# Nanobody mutations against a YgjP-like metallopeptidase

The target is a bacterial YgjP-like metallopeptidase domain-containing protein.

Target sequence: MKKAPPLDWIPLEEAVPVDLFKAEVQVWAQRLEVTPREIHLRPMKRKWASCSSRGRLTFDTGLLRQPATFRREVIVHELLHLKVPDHGPLFKALLKAYLAIDL

Starting nanobody, numbered sequentially along the chain: QGQLVESGGGLVQPGGSLRLSCADAGDTFPFYQAAWYRQAPGKERELVARISIHGSTDYADFVKGRFTISRDNAKSTLYLQMNSLKPEDTAMYYCARQGWMDEDELYWGQGTRVTVSA

Predicted complex (target, then binder):
């Protein structure tokens, strides 16, 4: 009987299912103690992700085919905008701190 | 204050080359579309080259294959390789990054001067 690959392992040619991606976003949202109102995916070209003033997160569909490490960076980066509005030293320090936490 | 800092400008003779760099202390370039603009004295700032989040590139007509925009996401650095430089390329060169909130907003560096003269 063939073993399924781990849920967090995806070859570069394969896309993560949308439901799994959204679950990943919710796990990080809980860790950052923020509550996105909606999570959407659509094709984009100017940003990998965006956040509306009402807490709707939108992600580029191509993100589902990116390496897990980059996907995590984009998710945490965008969720962090719900707490810190600009990319100053505080934002950068917090981003690195959250991404360094194992588990 | 995630600031963009350009470097690599200078004085060069016609036909010469320069490589401009733009460092982003906020490490934001992997996440956004980025571009190079230029402004000659007395003229409006104009697009030179643009690179999307997916790596597709777009160039102003006056570039005519002489310049190449590229990005190194690991270093969060944007580049402009400028070859076959002409006196009319003399300008202040600015890097720019797409703003995260406003679709039309651009964040700018301070610029680096390029002078092409004999």
């Amino acid at each position: 009987m063939k073993k399924a690959p781990p849920l967090d392992w995806i070859p570069l040619e394969e896309a993560v299912p949308v439901d799994l991606f959204k679950a990943e976003v919710q796990v990080w949202a809980q860790r950052l103690e923020v509550t996105p109102r909606e999570i959407h995916l659509r094709p984009m070209k100017r940003k990998w992700a965006s956040c509306s003033s009402r807490g709707r997160l939108t992600f580029d569909t191509g993100l589902l085919r990116q390496p897990a490490t980059f996907r995590r960076e984009v998710i945490v980066h965008e969720l962090l905008h719900l707490k810190v509005p600009d990319h100053g030293p505080l934002f950068k320090a917090l981003l690195k701190a959250y991404l360094a936490i194992d588990l | 204050q995630g600031q963009l800092v350009e470097s690599g400008g200078g004085l060069v003779q016609p036909g010469g080359s320069l490589r401009l760099s733009c460092a982003d202390a906020g490490d934001t370039f992997p996440f956004y579309q980025a571009a190079w603009y230029r402004q000659a004295p007395g003229k409006e700032r104009e697009l030179v080259a643009r690179i999307s989040i997916h790596g597709s590139t777009d160039y102003a007509d006056f570039v005519k294959g002489r310049f190449t925009i590229s990005r190194d996401n690991a270093k969060s650095t944007l580049y402009l390789q400028m070859n076959s430089l002409k006196p009319e390329d003399t300008a202040m060169y600015y890097c720019a990054r797409q703003g995260w909130m406003d679709e039309d907003e651009l964040y700018w560096g301070q610029g680096t001067r390029v002078t092409v003269s004999a």

All structures and outcomes here are computational predictions, with no experimental test behind them.

## Y32S

The starting nanobody is our first reference. Its CDR1 residue Y32 lies against target K47 and H87 and hydrogen-bonds to the histidine. With serine there, the mutant ranks far lower and has no reliable pose. Serine keeps a hydroxyl, but probably lacks the reach and packing surface that the ring supplies.

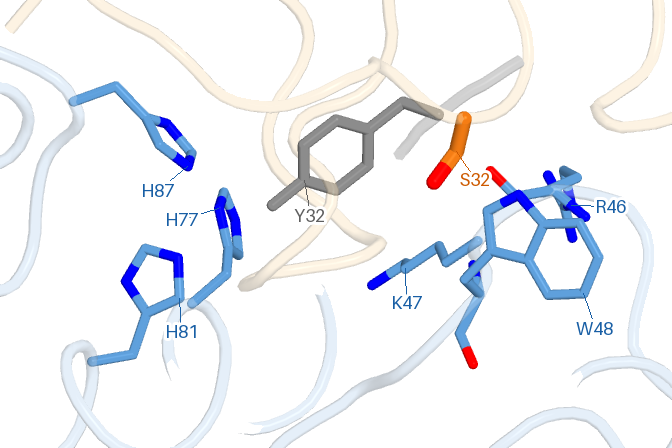
Y32S laid onto the reference pose, with the old side chain gray, the new one orange, and target R46, K47, W48, H77, H81 and H87 blue. Only one of the repeated predictions is pictured each time, with dashes for its possible hydrogen bonds; the text counts only contacts that most of the models share.

## Y32Q and W100S

The same tyrosine becomes glutamine, while W100 in CDR3 becomes serine. The tryptophan rests on target H81, P85 and H87 and hydrogen-bonds to the P85 backbone. Together the mutations are predicted to weaken binding. The pose is again uncertain. Losing two aromatic surfaces is a plausible cause, though we cannot divide the cost between them.

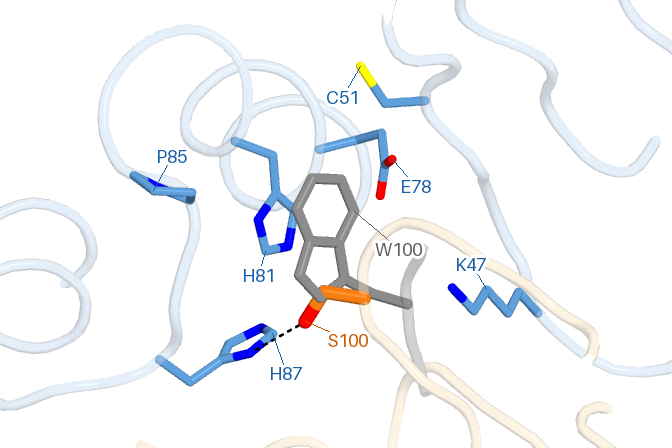
W100S beside target K47, C51, E78, H81, P85 and H87.

## E103D

In CDR3, E103 holds target R46 through a salt bridge and a backbone hydrogen bond. Shortened to aspartate, it gives a mutant that ranks higher and becomes the reference.

D103 leaves R46 and uses its backbone to bond to target K47, while binder W100 gives up its own bond to that lysine. Binder W100 and D102 now both pair with the backbone of target C51, and D102 also touches target S52. The gain probably comes from the loop settling along this target strand.

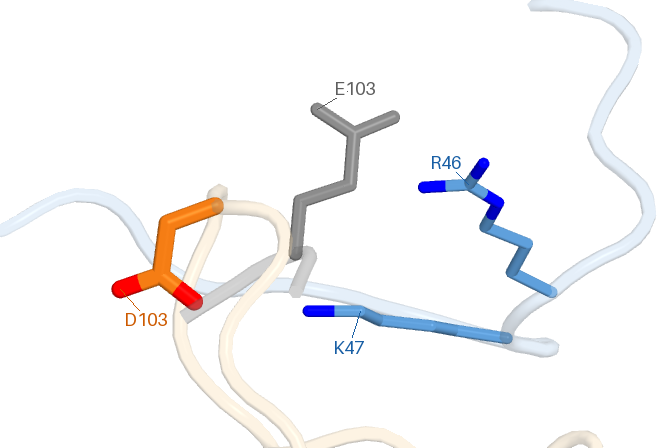
E103D with target R46 and K47.

## F31W

F31 in CDR1 sits against the helical target residues E73, V74 and H77, its backbone paired with that of target W48. Tryptophan here is predicted to be very harmful. No dependable pose emerges, so it is only an inference that the double ring is too large for the space beside the helix.

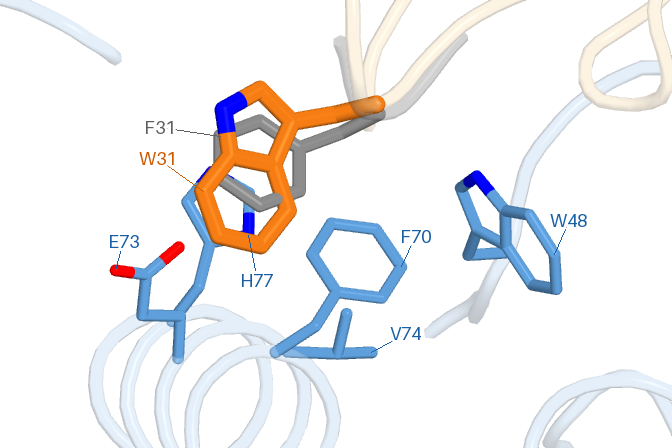
F31W among target W48, F70, E73, V74 and H77.

## Q33W and H54N

This mutant alters both CDR1 and CDR2. Binder Q33 lies along target R46, backbone bonded to backbone, while binder H54 touches target W48 and hydrogen-bonds to D60 and the M44 backbone. Replacing them with tryptophan and asparagine is far inferior by the score. The nanobody cannot be placed with confidence, and either the bulk at 33 or the missing ring at 54 could be responsible.

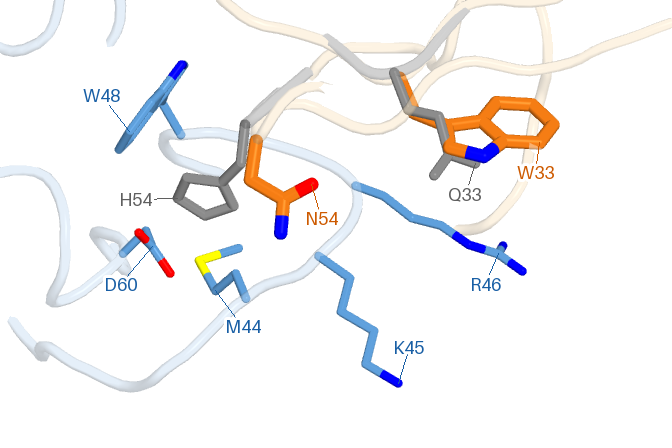
H54N and Q33W near target M44, K45, R46, W48 and D60.

## P30R

P30 in CDR1 contributes just a backbone hydrogen bond to target W48. Arginine is predicted to strengthen binding, and it joins E103D in the reference.

R30 keeps the backbone bond, lies against target F70 and forms a salt bridge with target E73. Arginine seems well matched to this helix, offering a long aliphatic stem to the ring and a positive tip to the acid. That apparently outweighs losing the salt bridge between binder D27 and target K92.

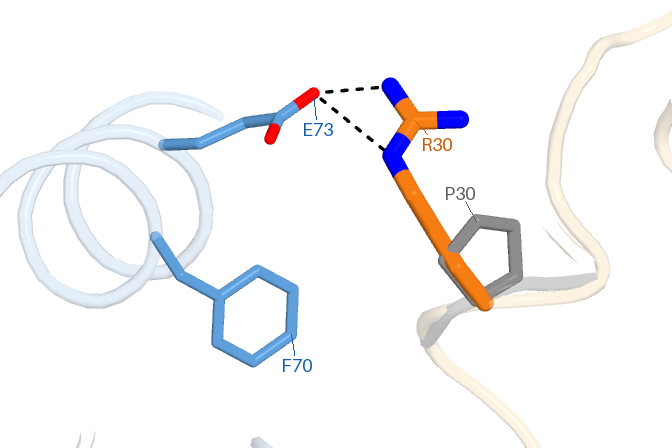
P30R with target F70 and E73.

## S56W

S56 in CDR2 makes no lasting contact with the target. A tryptophan in its place ranks lower, so the serine stays. The large ring finds no steady partner either, and the contacts do not explain the drop.

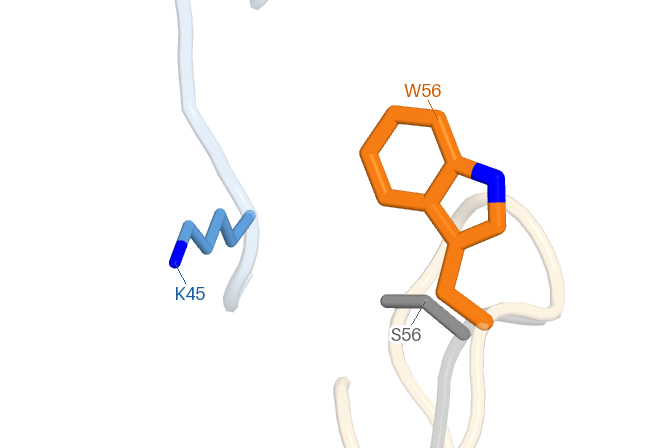
S56W and target K45.

## D102K

Binder D102 follows a target strand, hydrogen-bonding to S50, pairing with the C51 backbone and touching S52. Reversing its charge with lysine is predicted to weaken binding. K102 only grazes target K47, and binder W100 also loses hold of target C51. Binder W100 and D103 gain interactions with K47, but these seem not to compensate for CDR3 leaving the strand.

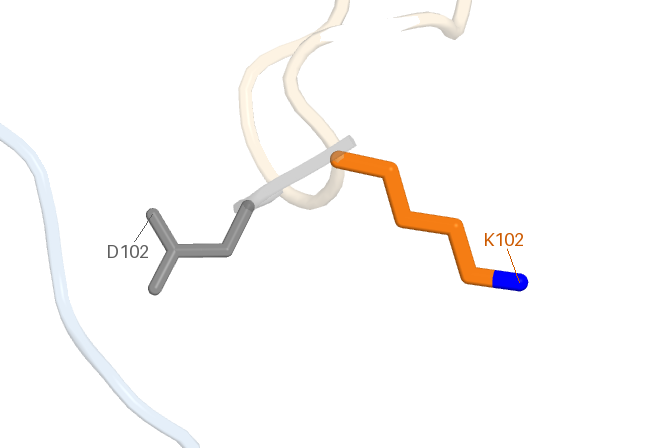
D102K with the old binder laid onto the new pose, and no target residue near enough to draw.

## Q33D

Here aspartate replaces binder Q33, the glutamine that runs alongside target R46. The mutant ranks far lower. D33 keeps the old contacts and even adds a salt bridge to R46. However, binder R50 is now close to that like-charged arginine, and binder I53 loses its contacts with target K45 and D60. The new ion pair probably comes at the price of unseating CDR2.

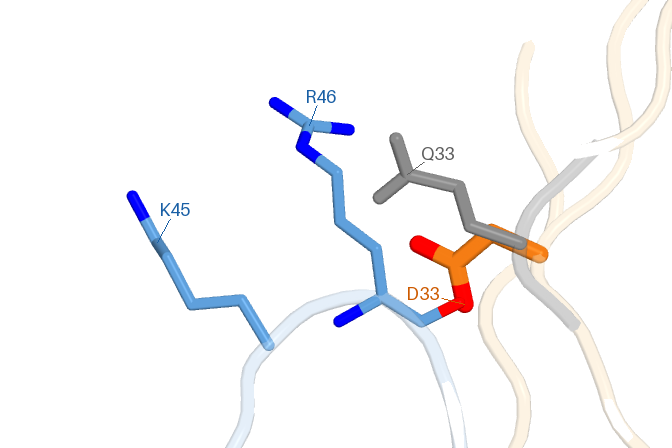
Q33D beside target K45 and R46.

## S52D and Q98D

Two aspartates go in together, replacing binder S52 in CDR2, which touches target K45, and Q98 in CDR3, which touches target R46 and K47. The pair is superior by the score, and both are carried into the reference.

Each keeps its packing, and D98 adds a salt bridge to R46, although target H87 loses its hydrogen bond with binder Y32 and its contact with binder W100. Acids plausibly suit this run of three basic target residues, but this mutant cannot tell us how much each contributes.

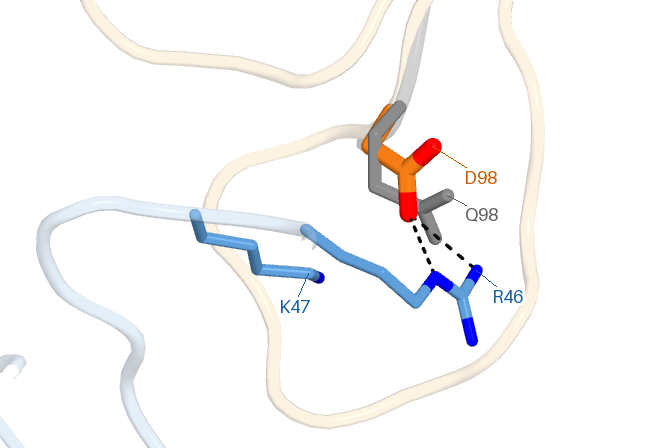
Q98D with target R46 and K47.

## D104W and L106Y

Further along CDR3, D104 forms a salt bridge with target R46, which binder L106 only brushes. Making both aromatic is predicted to be harmful. W104 lies against the arginine, Y106 has no persistent partner, and target K47 trades its hydrogen bond with binder D103 for a salt bridge with binder D98. The lost charge at 104 is a reasonable suspect, though neither mutation is tested alone.

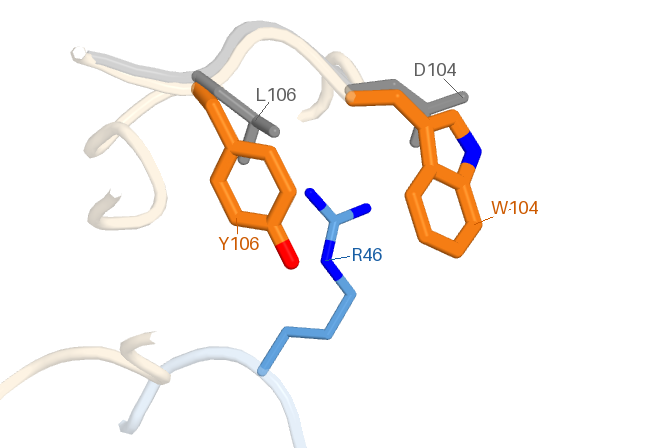
D104W and L106Y around target R46.

## D98V

Binder D98, which touches target R46 and K47 and pairs its charge with the arginine, becomes valine. This is predicted to weaken binding greatly. V98 still touches both residues, but the salt bridge is gone, as is the bond from binder D103 to K47. Packing alone appears insufficient here, which suggests that the acid at 98 matters in the earlier double mutant too.

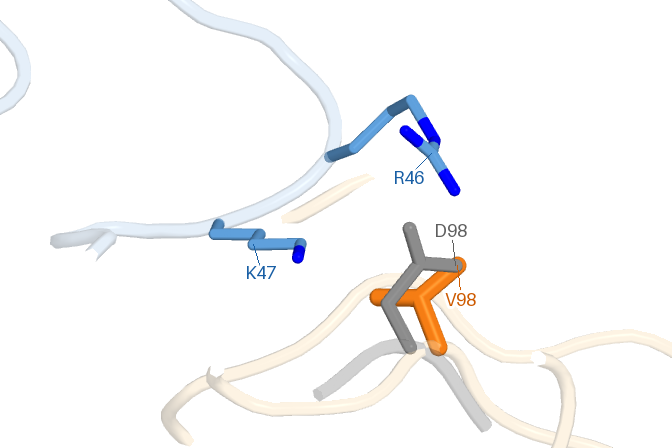
D98V with target R46 and K47.

## W100Y

Binder W100 now rests on target C51, H81 and P85, with hydrogen bonds to the backbones of C51 and P85. Tyrosine is predicted to be harmless, ranking about level, and the reference keeps tryptophan. Y100 preserves both bonds and the packing on H81 and P85. Either aromatic ring bearing a hydrogen-bond donor seems able to do the job.

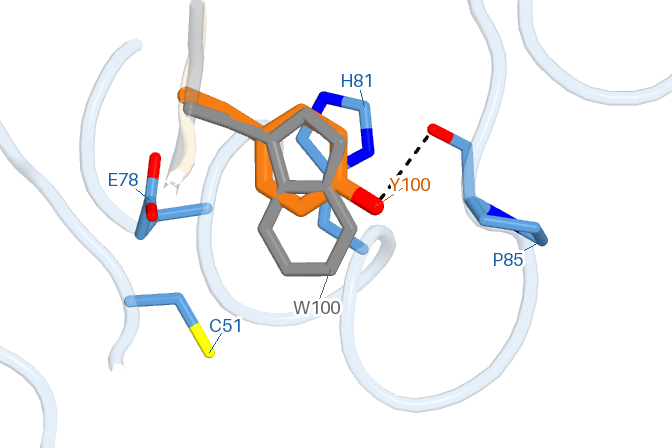
W100Y among target C51, E78, H81 and P85.

## F31L and I53L

Leucine replaces both binder F31, which lies on target E73, V74 and H77, and I53 in CDR2, which nestles among target K45, K47, W48 and D60. The mutant is inferior by the score.

Both leucines keep their backbone bonds. On the target, L31 exchanges E73 and V74 for F70, and L53 exchanges D60 for R46. Binder Y32 slips off target H87, and binder H54 loses its bond to target M44. Altered side-chain shape may be disturbing the neighbours, but this mutant alone does not show which position is responsible.

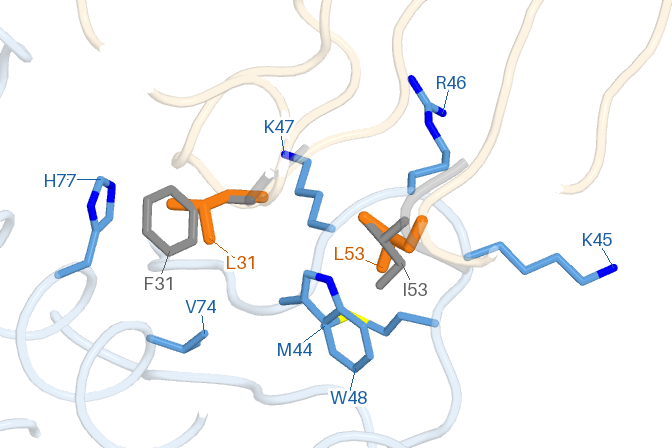
I53L and F31L with target M44, K45, R46, K47, W48, V74 and H77.

## Q33W and W100Y

Binder Q33, beside target R46, becomes tryptophan, and binder W100, on target C51, H81 and P85, becomes tyrosine. The combination ranks far lower than the reference.

Both positions retain their contacts, while target K47 loses its bond to binder D103 and pairs with binder D98. Since W100Y alone is neutral, Q33W is the likely cause. Its bulk may disturb the fit around the target's basic loop, though the contacts hardly account for so large a drop.

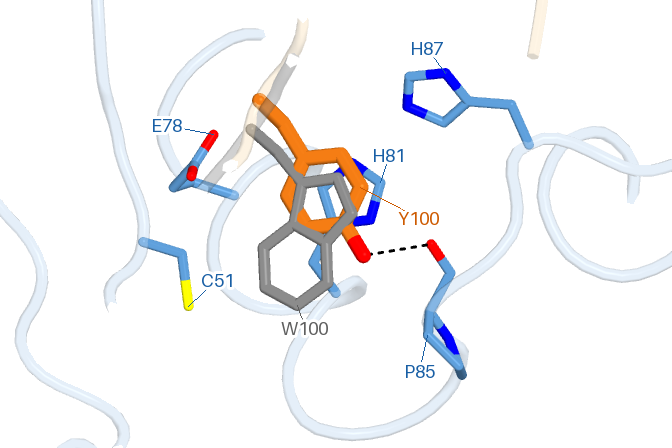
W100Y in the double mutant, with target C51, E78, H81, P85 and H87.

## Y32R

In the current reference, Y32 lies against target K47 and H87 and hydrogen-bonds to target H77. An arginine here is predicted to be severely harmful. R32 reaches target E78 for a salt bridge, but also brings positive charge next to K47. Binder A25, T28 and F31 lose their contacts with target K92, H87 and H77, respectively. As with serine, removing the ring seems costly, and repulsion may add to the damage.

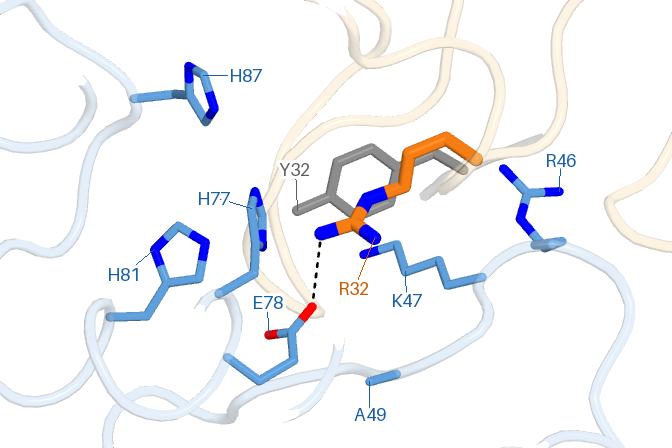
Y32R surrounded by target R46, K47, A49, H77, E78, H81 and H87.

## F31L

Leucine now replaces only binder F31, the ring against target E73, V74 and H77. The ranking is essentially unchanged, and phenylalanine stays. L31 keeps the backbone bond to target W48 and touches target F70 and H77, although binder T28 and Y32 lose their packing on target H87. A smaller hydrophobic side chain apparently suffices, which points to I53L as the likely liability in the double leucine mutant.

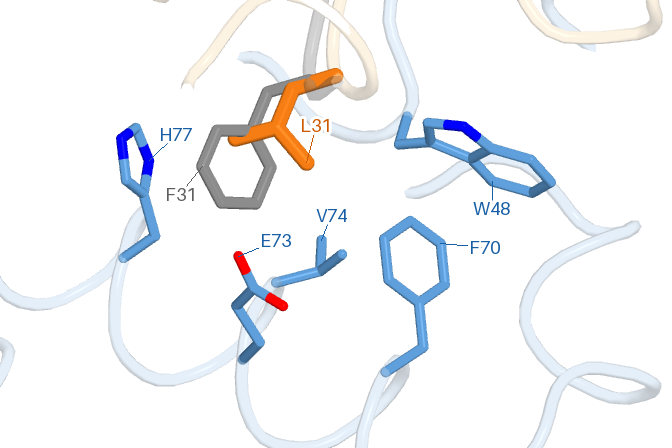
F31L among target W48, F70, E73, V74 and H77.

## D102Y

Binder D102 pairs with the backbone of target C51 and touches target S52. With tyrosine there, the design ranks lower. The backbone pairing survives, but the S52 contact is lost, along with the bond from binder D103 to target K47. Taken with the lysine mutant, this suggests that a small acidic residue helps seat CDR3, although size and charge are not separated.

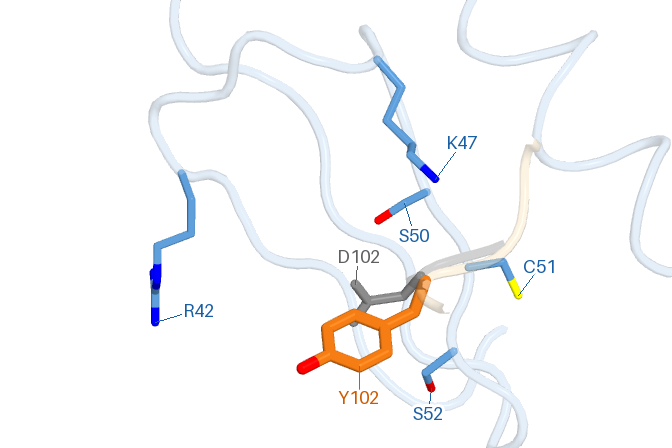
D102Y near target R42, K47, S50, C51 and S52.

## P30R, S52D, Q98D and E103D together

The best design overall carries these four mutations. It ranks far higher than the starting nanobody, and its interface is predicted with confidence.

Its sequence: QGQLVESGGGLVQPGGSLRLSCADAGDTFRFYQAAWYRQAPGKERELVARIDIHGSTDYADFVKGRFTISRDNAKSTLYLQMNSLKPEDTAMYYCARDGWMDDDELYWGQGTRVTVSA

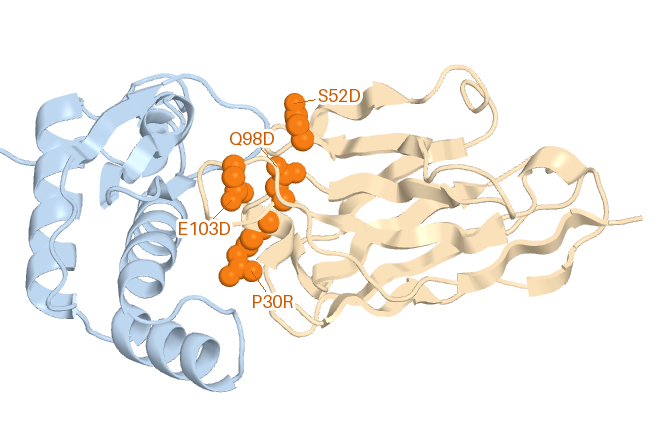
The whole final complex, with the target pale blue, the binder pale orange and the side chains that differ from the start as orange spheres.

## What this target wants from a binder

The predictions favor a binder that grips the target's K45 to W48 loop backbone to backbone, using binder positions 31, 33 and 53, and lays positions 100 and 102 against target C51. Around that basic loop they favor acids. The evidence is clearest for binder D98, which pairs with target R46, while binder D52 and D104 are supported only by double mutants. Aspartate also outranks glutamate at 103, and both lysine and tyrosine at 102.

In CDR1, the preferred pattern is arginine at 30 to reach target F70 and E73, phenylalanine or leucine at 31, tyrosine at 32 and glutamine at 33. Isoleucine appears preferable to leucine at 53, and position 100 accepts tryptophan or tyrosine.

The predictions disfavor tryptophan at binder positions 31 and 56, and probably at 33, as well as losing the ring at 32 or the acid at 98. They also argue against adding a salt bridge wherever one can form: binder D33 and R32 each make one, yet both mutants bring like charges together, shed neighbouring contacts and rank far lower.